# An antibody Fv against the acetolactate synthase small subunit

The site on the small subunit of Kytococcus acetolactate synthase mixes acidic side chains, small hydrophobic patches and exposed strand backbone. A binder has to replace the water around these polar groups while fitting the nonpolar surface between them.

Target sequence: MKRHALSVTAENHPGVLTKVCGLFATRDANIQYLAAAPTLQKGVSHMTIVVRANDQFDVEDLITHVEQVPHVVAVEAIDDVDAVATELQTTADRAPRTVGSLTQRAF

Starting Fv: VH: EVQLVESGGGLVQPGGSLRLSCAASGFKLRTKTMHWVRQAPGKGLEWVSAILTGKGITYYADSVKGRFTISRDNSKNTLYLQMNSLRAEDTAVYYCARNFAGPSDSFGTFDVWGQGTLVTVSS VL: DIQMTQSPSSLSASVGDRVTITCQASQDISNRLNWYQQKPGKAPKLLIYDASKLKTGVPSRFSGSGSGTDFTFTISSLQPEDIATYYCQQYYSLPLTFGQGTKVEIK

Binder residues are marked HC (heavy chain) or LC (light chain) and numbered sequentially along each chain; unmarked residues belong to the target. All structures and binding effects here are computed predictions, not laboratory measurements. The starting Fv is the first lead.

## Trial 1: HC 105

HC p.Asp105Ala is predicted to impair binding severely. In the current lead, this CDR-H3 aspartate rests against Thr39 and His46 and hydrogen-bonds to His46 through its backbone. The variant cannot be placed reliably on the target. Alanine keeps the backbone, so the lost side chain probably supports the fit or the loop's shape.

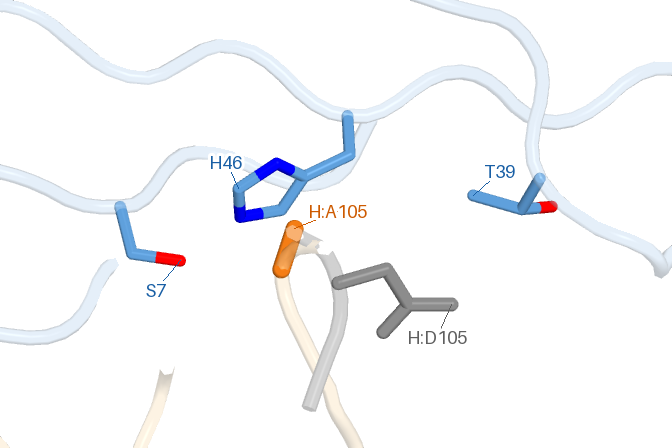
HC p.Asp105Ala, overlaid on the earlier pose near Ser7, Thr39 and His46, with the old side chain gray, the new one orange and target residues blue. In every panel, a dashed line is a polar contact in that particular model; the discussion ignores those that don't recur across predictions.

## Trial 2: HC 30 and 102

With HC p.Arg30Ile and HC p.Gly102Glu, predicted affinity falls sharply. Isoleucine cannot reproduce the arginine's hydrogen bond to Thr64 or salt bridge to Glu67. Glutamate adds bulk and charge where glycine just grazes His46, Thr48, Ile78 and Val84. No dependable pose emerges, and either change could be responsible.

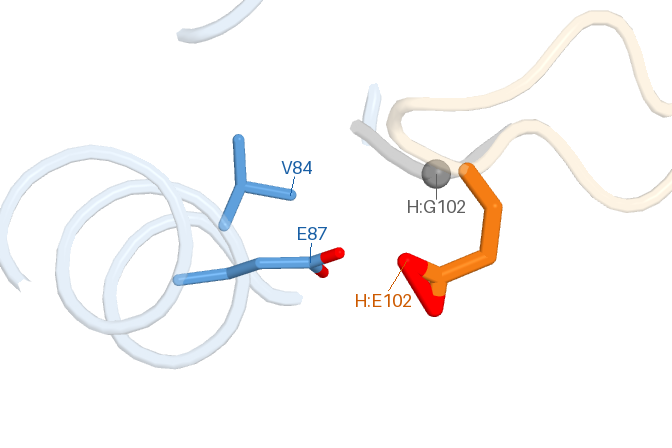
HC p.Gly102Glu with target Val84 and Glu87.

## Trial 3: HC 31 and LC 32

The pair HC p.Thr31Asn and LC p.Arg32Leu is strongly disfavored by the calculation. In the current lead, HC Thr31 makes a backbone-to-backbone hydrogen bond with Ala77, and LC Arg32 lies against Leu40. Both contacts seem possible for the replacements, but the variant's placement is too uncertain to explain the loss.

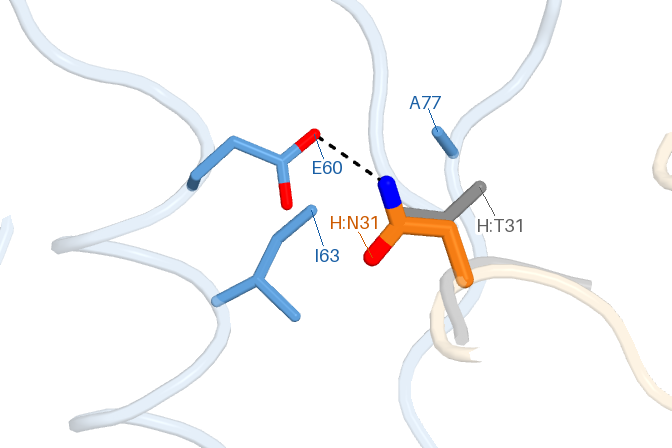
HC p.Thr31Asn with target Glu60, Ile63 and Ala77.

## Trial 4: HC 33 and 99

Combining HC p.Thr33Ser with HC p.Asn99Arg is computed to be highly unfavorable. HC Thr33 hydrogen-bonds to Glu76 through both backbone and side chain, while HC Asn99 only brushes it. Serine keeps a hydroxyl and arginine offers a complementary charge, yet no reliable complex results. The long arginine may not fit, though it is not tested alone.

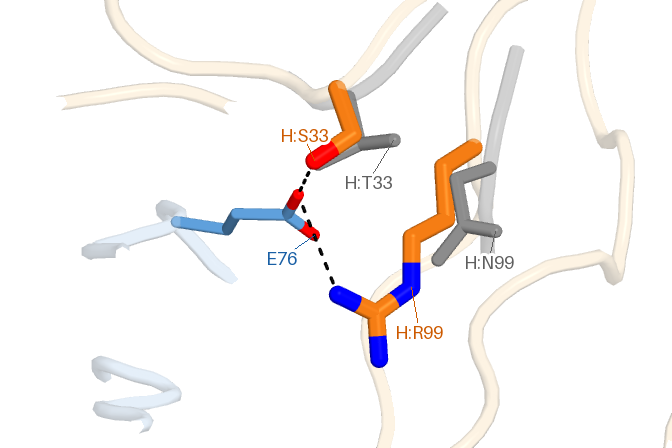
HC p.Thr33Ser and HC p.Asn99Arg with target Glu76.

## Trial 5: HC 103

Predicted affinity falls with HC p.Pro103Gln. Glutamine keeps the backbone hydrogen bond to Thr48 and the contact with Glu87, but trades Val84 for Leu88. Elsewhere, HC Asn99 gains a hydrogen bond to Glu76 and HC Asp105 loses its bond to His46. A polar amide may be a poor cover for this partly hydrophobic helix face.

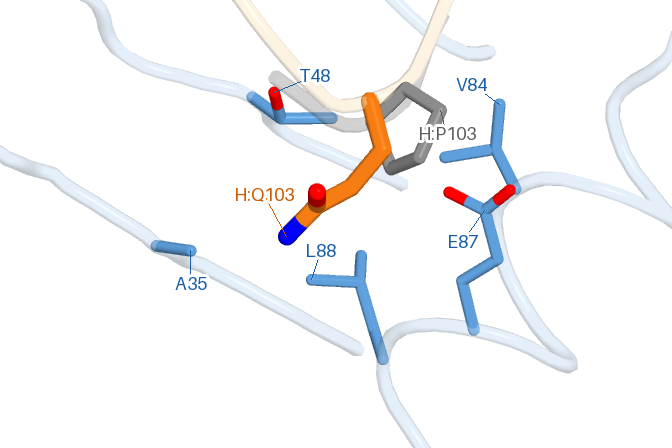
HC p.Pro103Gln with target Ala35, Thr48, Val84, Glu87 and Leu88.

## Trial 6: HC 30

On its own, HC p.Arg30Asn is computed to be unfavorable. The shorter, neutral asparagine gives up the Thr64 hydrogen bond and Glu67 salt bridge, retaining only a glancing contact with Glu67. HC Lys55 also loses its hydrogen bond to the Val72 backbone. Reach and positive charge both appear useful here.

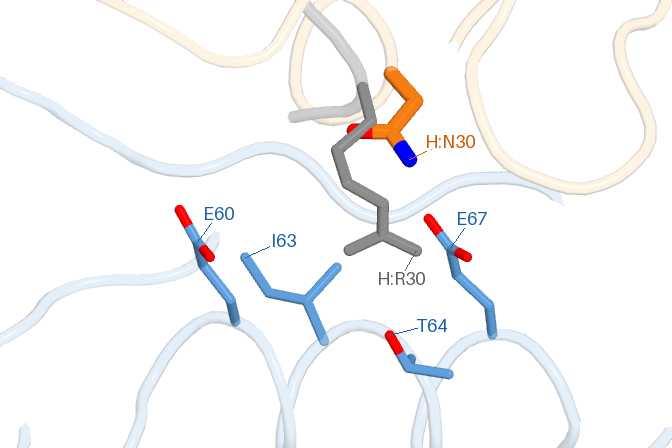
HC p.Arg30Asn with target Glu60, Ile63, Thr64 and Glu67.

## Trial 7: HC 103 and 106

Together, HC p.Pro103Val and HC p.Ser106His are predicted to improve binding, and both enter the current lead. Valine preserves the Thr48 backbone bond and the contacts with Val84 and Glu87 while adding Leu88. HC 106 has no persistent target contact before or after, and HC Asp105 loses its His46 hydrogen bond. Broader hydrophobic packing is a plausible cause, although the histidine could contribute indirectly.

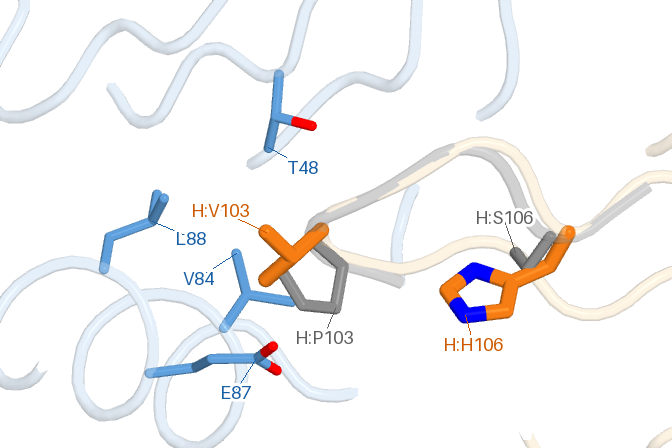
HC p.Pro103Val and HC p.Ser106His with target Thr48, Val84, Glu87 and Leu88.

## Trial 8: HC 52 and 57

The calculation disfavors HC p.Leu52Ile with HC p.Ile57Leu. Leucine at HC 52 sits against Ala74, whereas isoleucine only skims Val73 and Ala74. HC 57 remains marginally in touch with Val73. HC Arg30 gains contact with Glu60, and HC Asp105 loses Thr39. Because both substitutions are isomer swaps, side-chain shape is the likely issue.

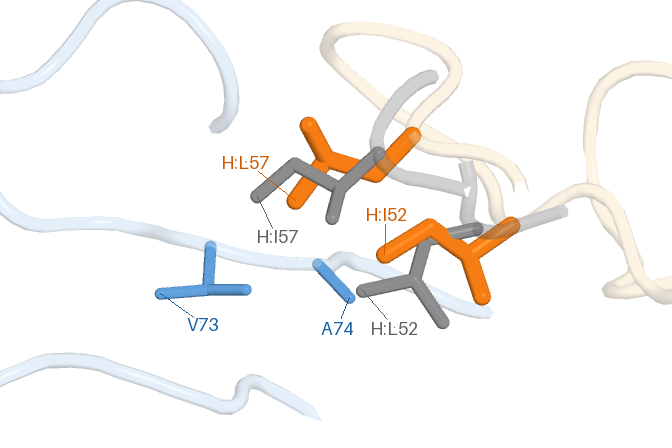
HC p.Leu52Ile and HC p.Ile57Leu with target Val73 and Ala74.

## Trial 9: HC 52 and 54

HC p.Leu52Phe plus HC p.Gly54Gln is predicted to impair binding. Phenylalanine covers Val73 as well as Ala74. Glutamine leans on Glu67 but lacks the backbone hydrogen bond that glycine makes to it. That loss may outweigh the added packing, though the ring could also be at fault.

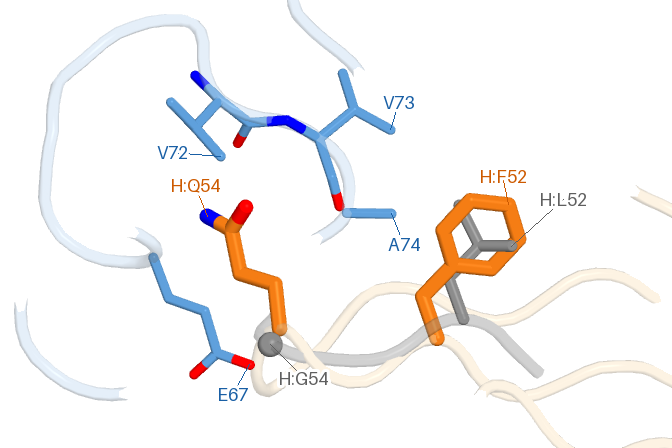
HC p.Gly54Gln and HC p.Leu52Phe with target Glu67, Val72, Val73 and Ala74.

## Trial 10: HC 52 and 98

Predicted affinity falls steeply with HC p.Leu52Asp and HC p.Arg98Leu. The first puts a carboxylate where leucine meets nonpolar Ala74, and the second removes the salt-bridge partner of Asp79. The binding mode becomes uncertain. Both changes make the Fv more negative, which probably suits this acidic site poorly.

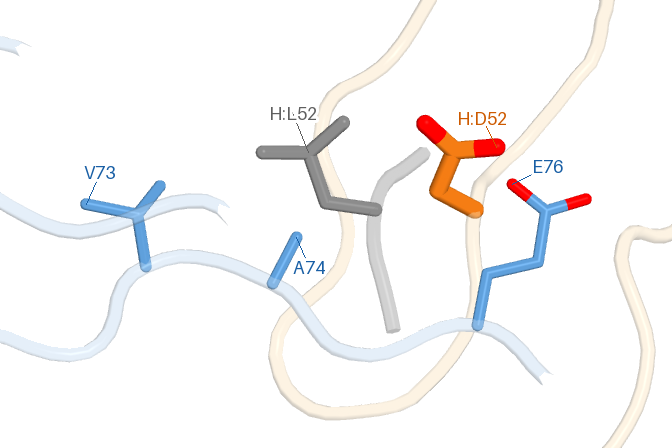
HC p.Leu52Asp with target Val73, Ala74 and Glu76.

## Trial 11: HC 53

HC p.Thr53Arg is computed to be very unfavorable. Threonine nestles against Val75 and hydrogen-bonds to its backbone, while the arginine variant has no trustworthy pose. Despite the acids nearby, this spot seems to need a short polar side chain.

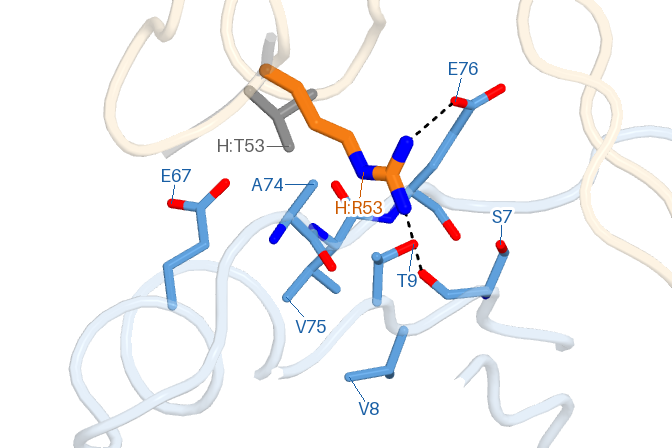
HC p.Thr53Arg with target Ser7, Val8, Thr9, Glu67, Ala74, Val75 and Glu76.

## Trial 12: HC 31 and LC 91

HC p.Thr31Phe with LC p.Tyr91Arg is favored by the calculation, and the pair is carried forward. In the current lead, HC Thr31 contacts Ile63 and Ala77. Phenylalanine lies against Glu60 and Ile63 instead, keeping the Ala77 backbone bond. HC Ala101 gains contact with Glu76, and HC Thr53 loses its Val75 packing. Neither residue at LC 91 touches the target consistently. The ring may cover the helix better, but the added positive charge could also help.

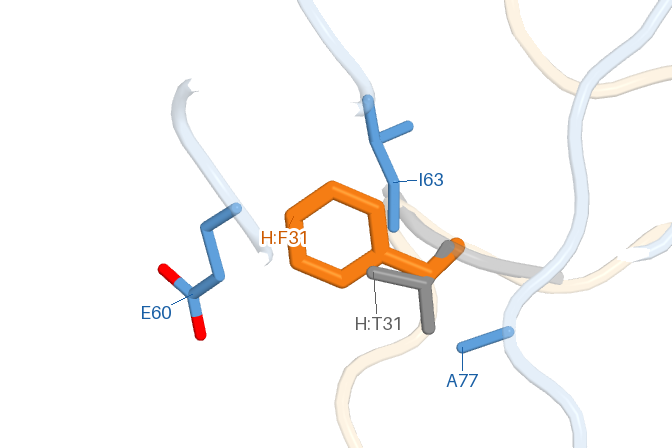
HC p.Thr31Phe with target Glu60, Ile63 and Ala77.

## Trial 13: HC 33

Predicted affinity rises with HC p.Thr33His, which joins the current lead. Histidine keeps the backbone bond to Glu76 and replaces threonine's side-chain hydrogen bond with packing. HC Lys32 switches its salt bridge from Asp79 to Glu76, HC Asn99 hydrogen-bonds to Glu76, and the HC Gly102 backbone bonds to Thr48. The benefit likely comes from this reorganized polar network.

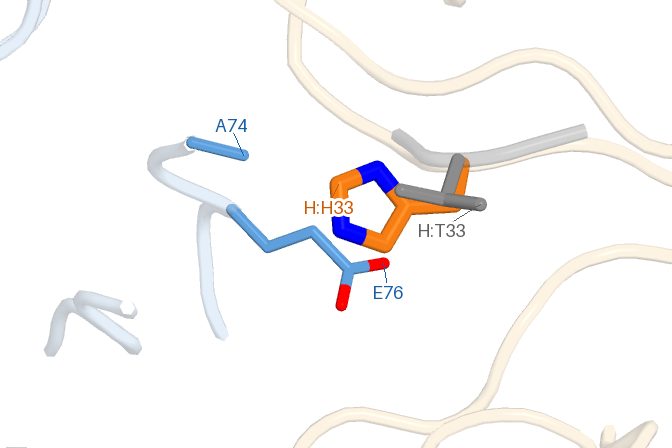
HC p.Thr33His with target Ala74 and Glu76.

## Trial 14: HC 98 and 103

HC p.Arg98Asn and HC p.Val103Asn together are predicted to impair binding greatly. The Asp79 salt bridge disappears, and HC 103 keeps only its Glu87 contact, releasing Thr48, Val84 and Leu88. HC Gly102 also loses its Thr48 bond. New packing of HC Lys32 on Glu76 and HC Leu52 on Ala74 apparently cannot compensate. How the loss divides between the substitutions is unknown.

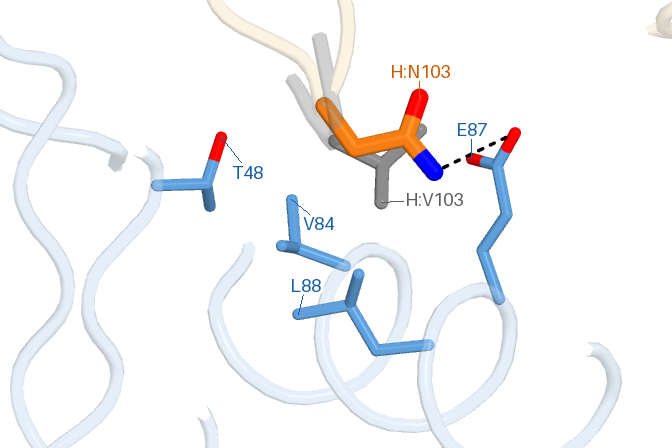
HC p.Val103Asn with target Thr48, Val84, Glu87 and Leu88.

## Trial 15: HC 30 and 53

The combination of HC p.Arg30Asn and HC p.Thr53Ala is computed to be unfavorable. Asparagine again forfeits the bonds to Thr64 and Glu67, and alanine has no hydroxyl for the Val75 backbone. HC Lys32, HC Leu52 and HC Lys55 pick up contacts with Glu76, Ala74 and Val72, respectively. Since the asparagine is already disfavored in trial 6, the alanine's own cost is unclear.

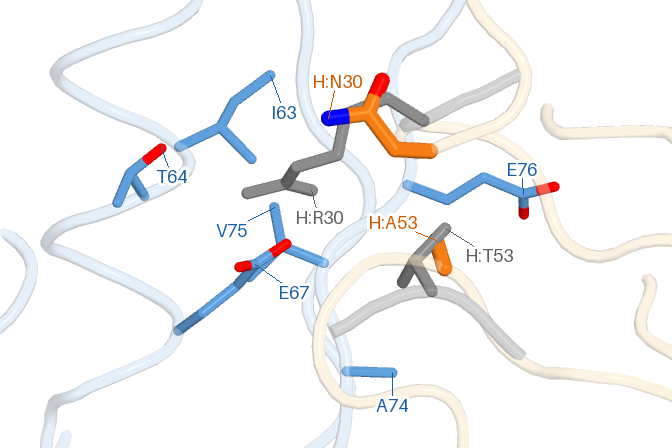
HC p.Thr53Ala and HC p.Arg30Asn with target Ile63, Thr64, Glu67, Ala74, Val75 and Glu76.

## Final design

The best design is the lead from trial 13, carrying HC p.Thr31Phe, HC p.Thr33His, HC p.Pro103Val, HC p.Ser106His and LC p.Tyr91Arg. Its interface is modelled with confidence, and its predicted binding is far better than that of the starting Fv.

Final Fv: VH: EVQLVESGGGLVQPGGSLRLSCAASGFKLRFKHMHWVRQAPGKGLEWVSAILTGKGITYYADSVKGRFTISRDNSKNTLYLQMNSLRAEDTAVYYCARNFAGVSDHFGTFDVWGQGTLVTVSS VL: DIQMTQSPSSLSASVGDRVTITCQASQDISNRLNWYQQKPGKAPKLLIYDASKLKTGVPSRFSGSGSGTDFTFTISSLQPEDIATYYCQQRYSLPLTFGQGTKVEIK

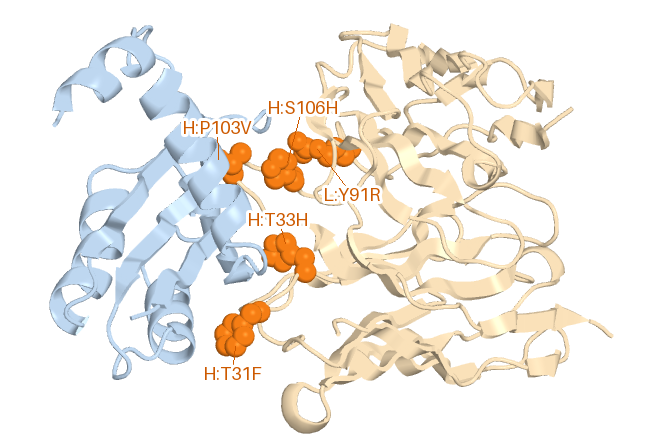
The final complex, with the target pale blue, the binder pale orange and side chains that differ from the start as orange spheres.

## What the target wants

The predictions favor positive side chains placed to reach particular acids: HC Arg30 at Glu67, HC Lys32 at Glu76 and HC Arg98 at Asp79, with HC Lys28 at Glu60 and LC Lys53 at Glu87 completing the pattern. CDR-H1 holds the Glu76–Ala77 strand through backbone bonds, with histidine preferred at HC 33. HC Thr53 supplies a compact hydroxyl for the Val75 backbone, and CDR-H3 bonds to Thr48 and His46, with aspartate preferred over alanine at HC 105.

Nonpolar patches appear to suit HC Phe31 over Ile63 and HC Val103 over Val84 and Leu88, though each arrives with a second substitution. LC Arg32 and LC Tyr92 cover Leu40.

The predictions argue against shortening and neutralizing HC Arg30, placing arginine at HC 53 or putting a polar amide at HC 103. Paired substitutions also suggest caution about replacing HC Leu52, HC Arg98 or the glycines at HC 54 and HC 102.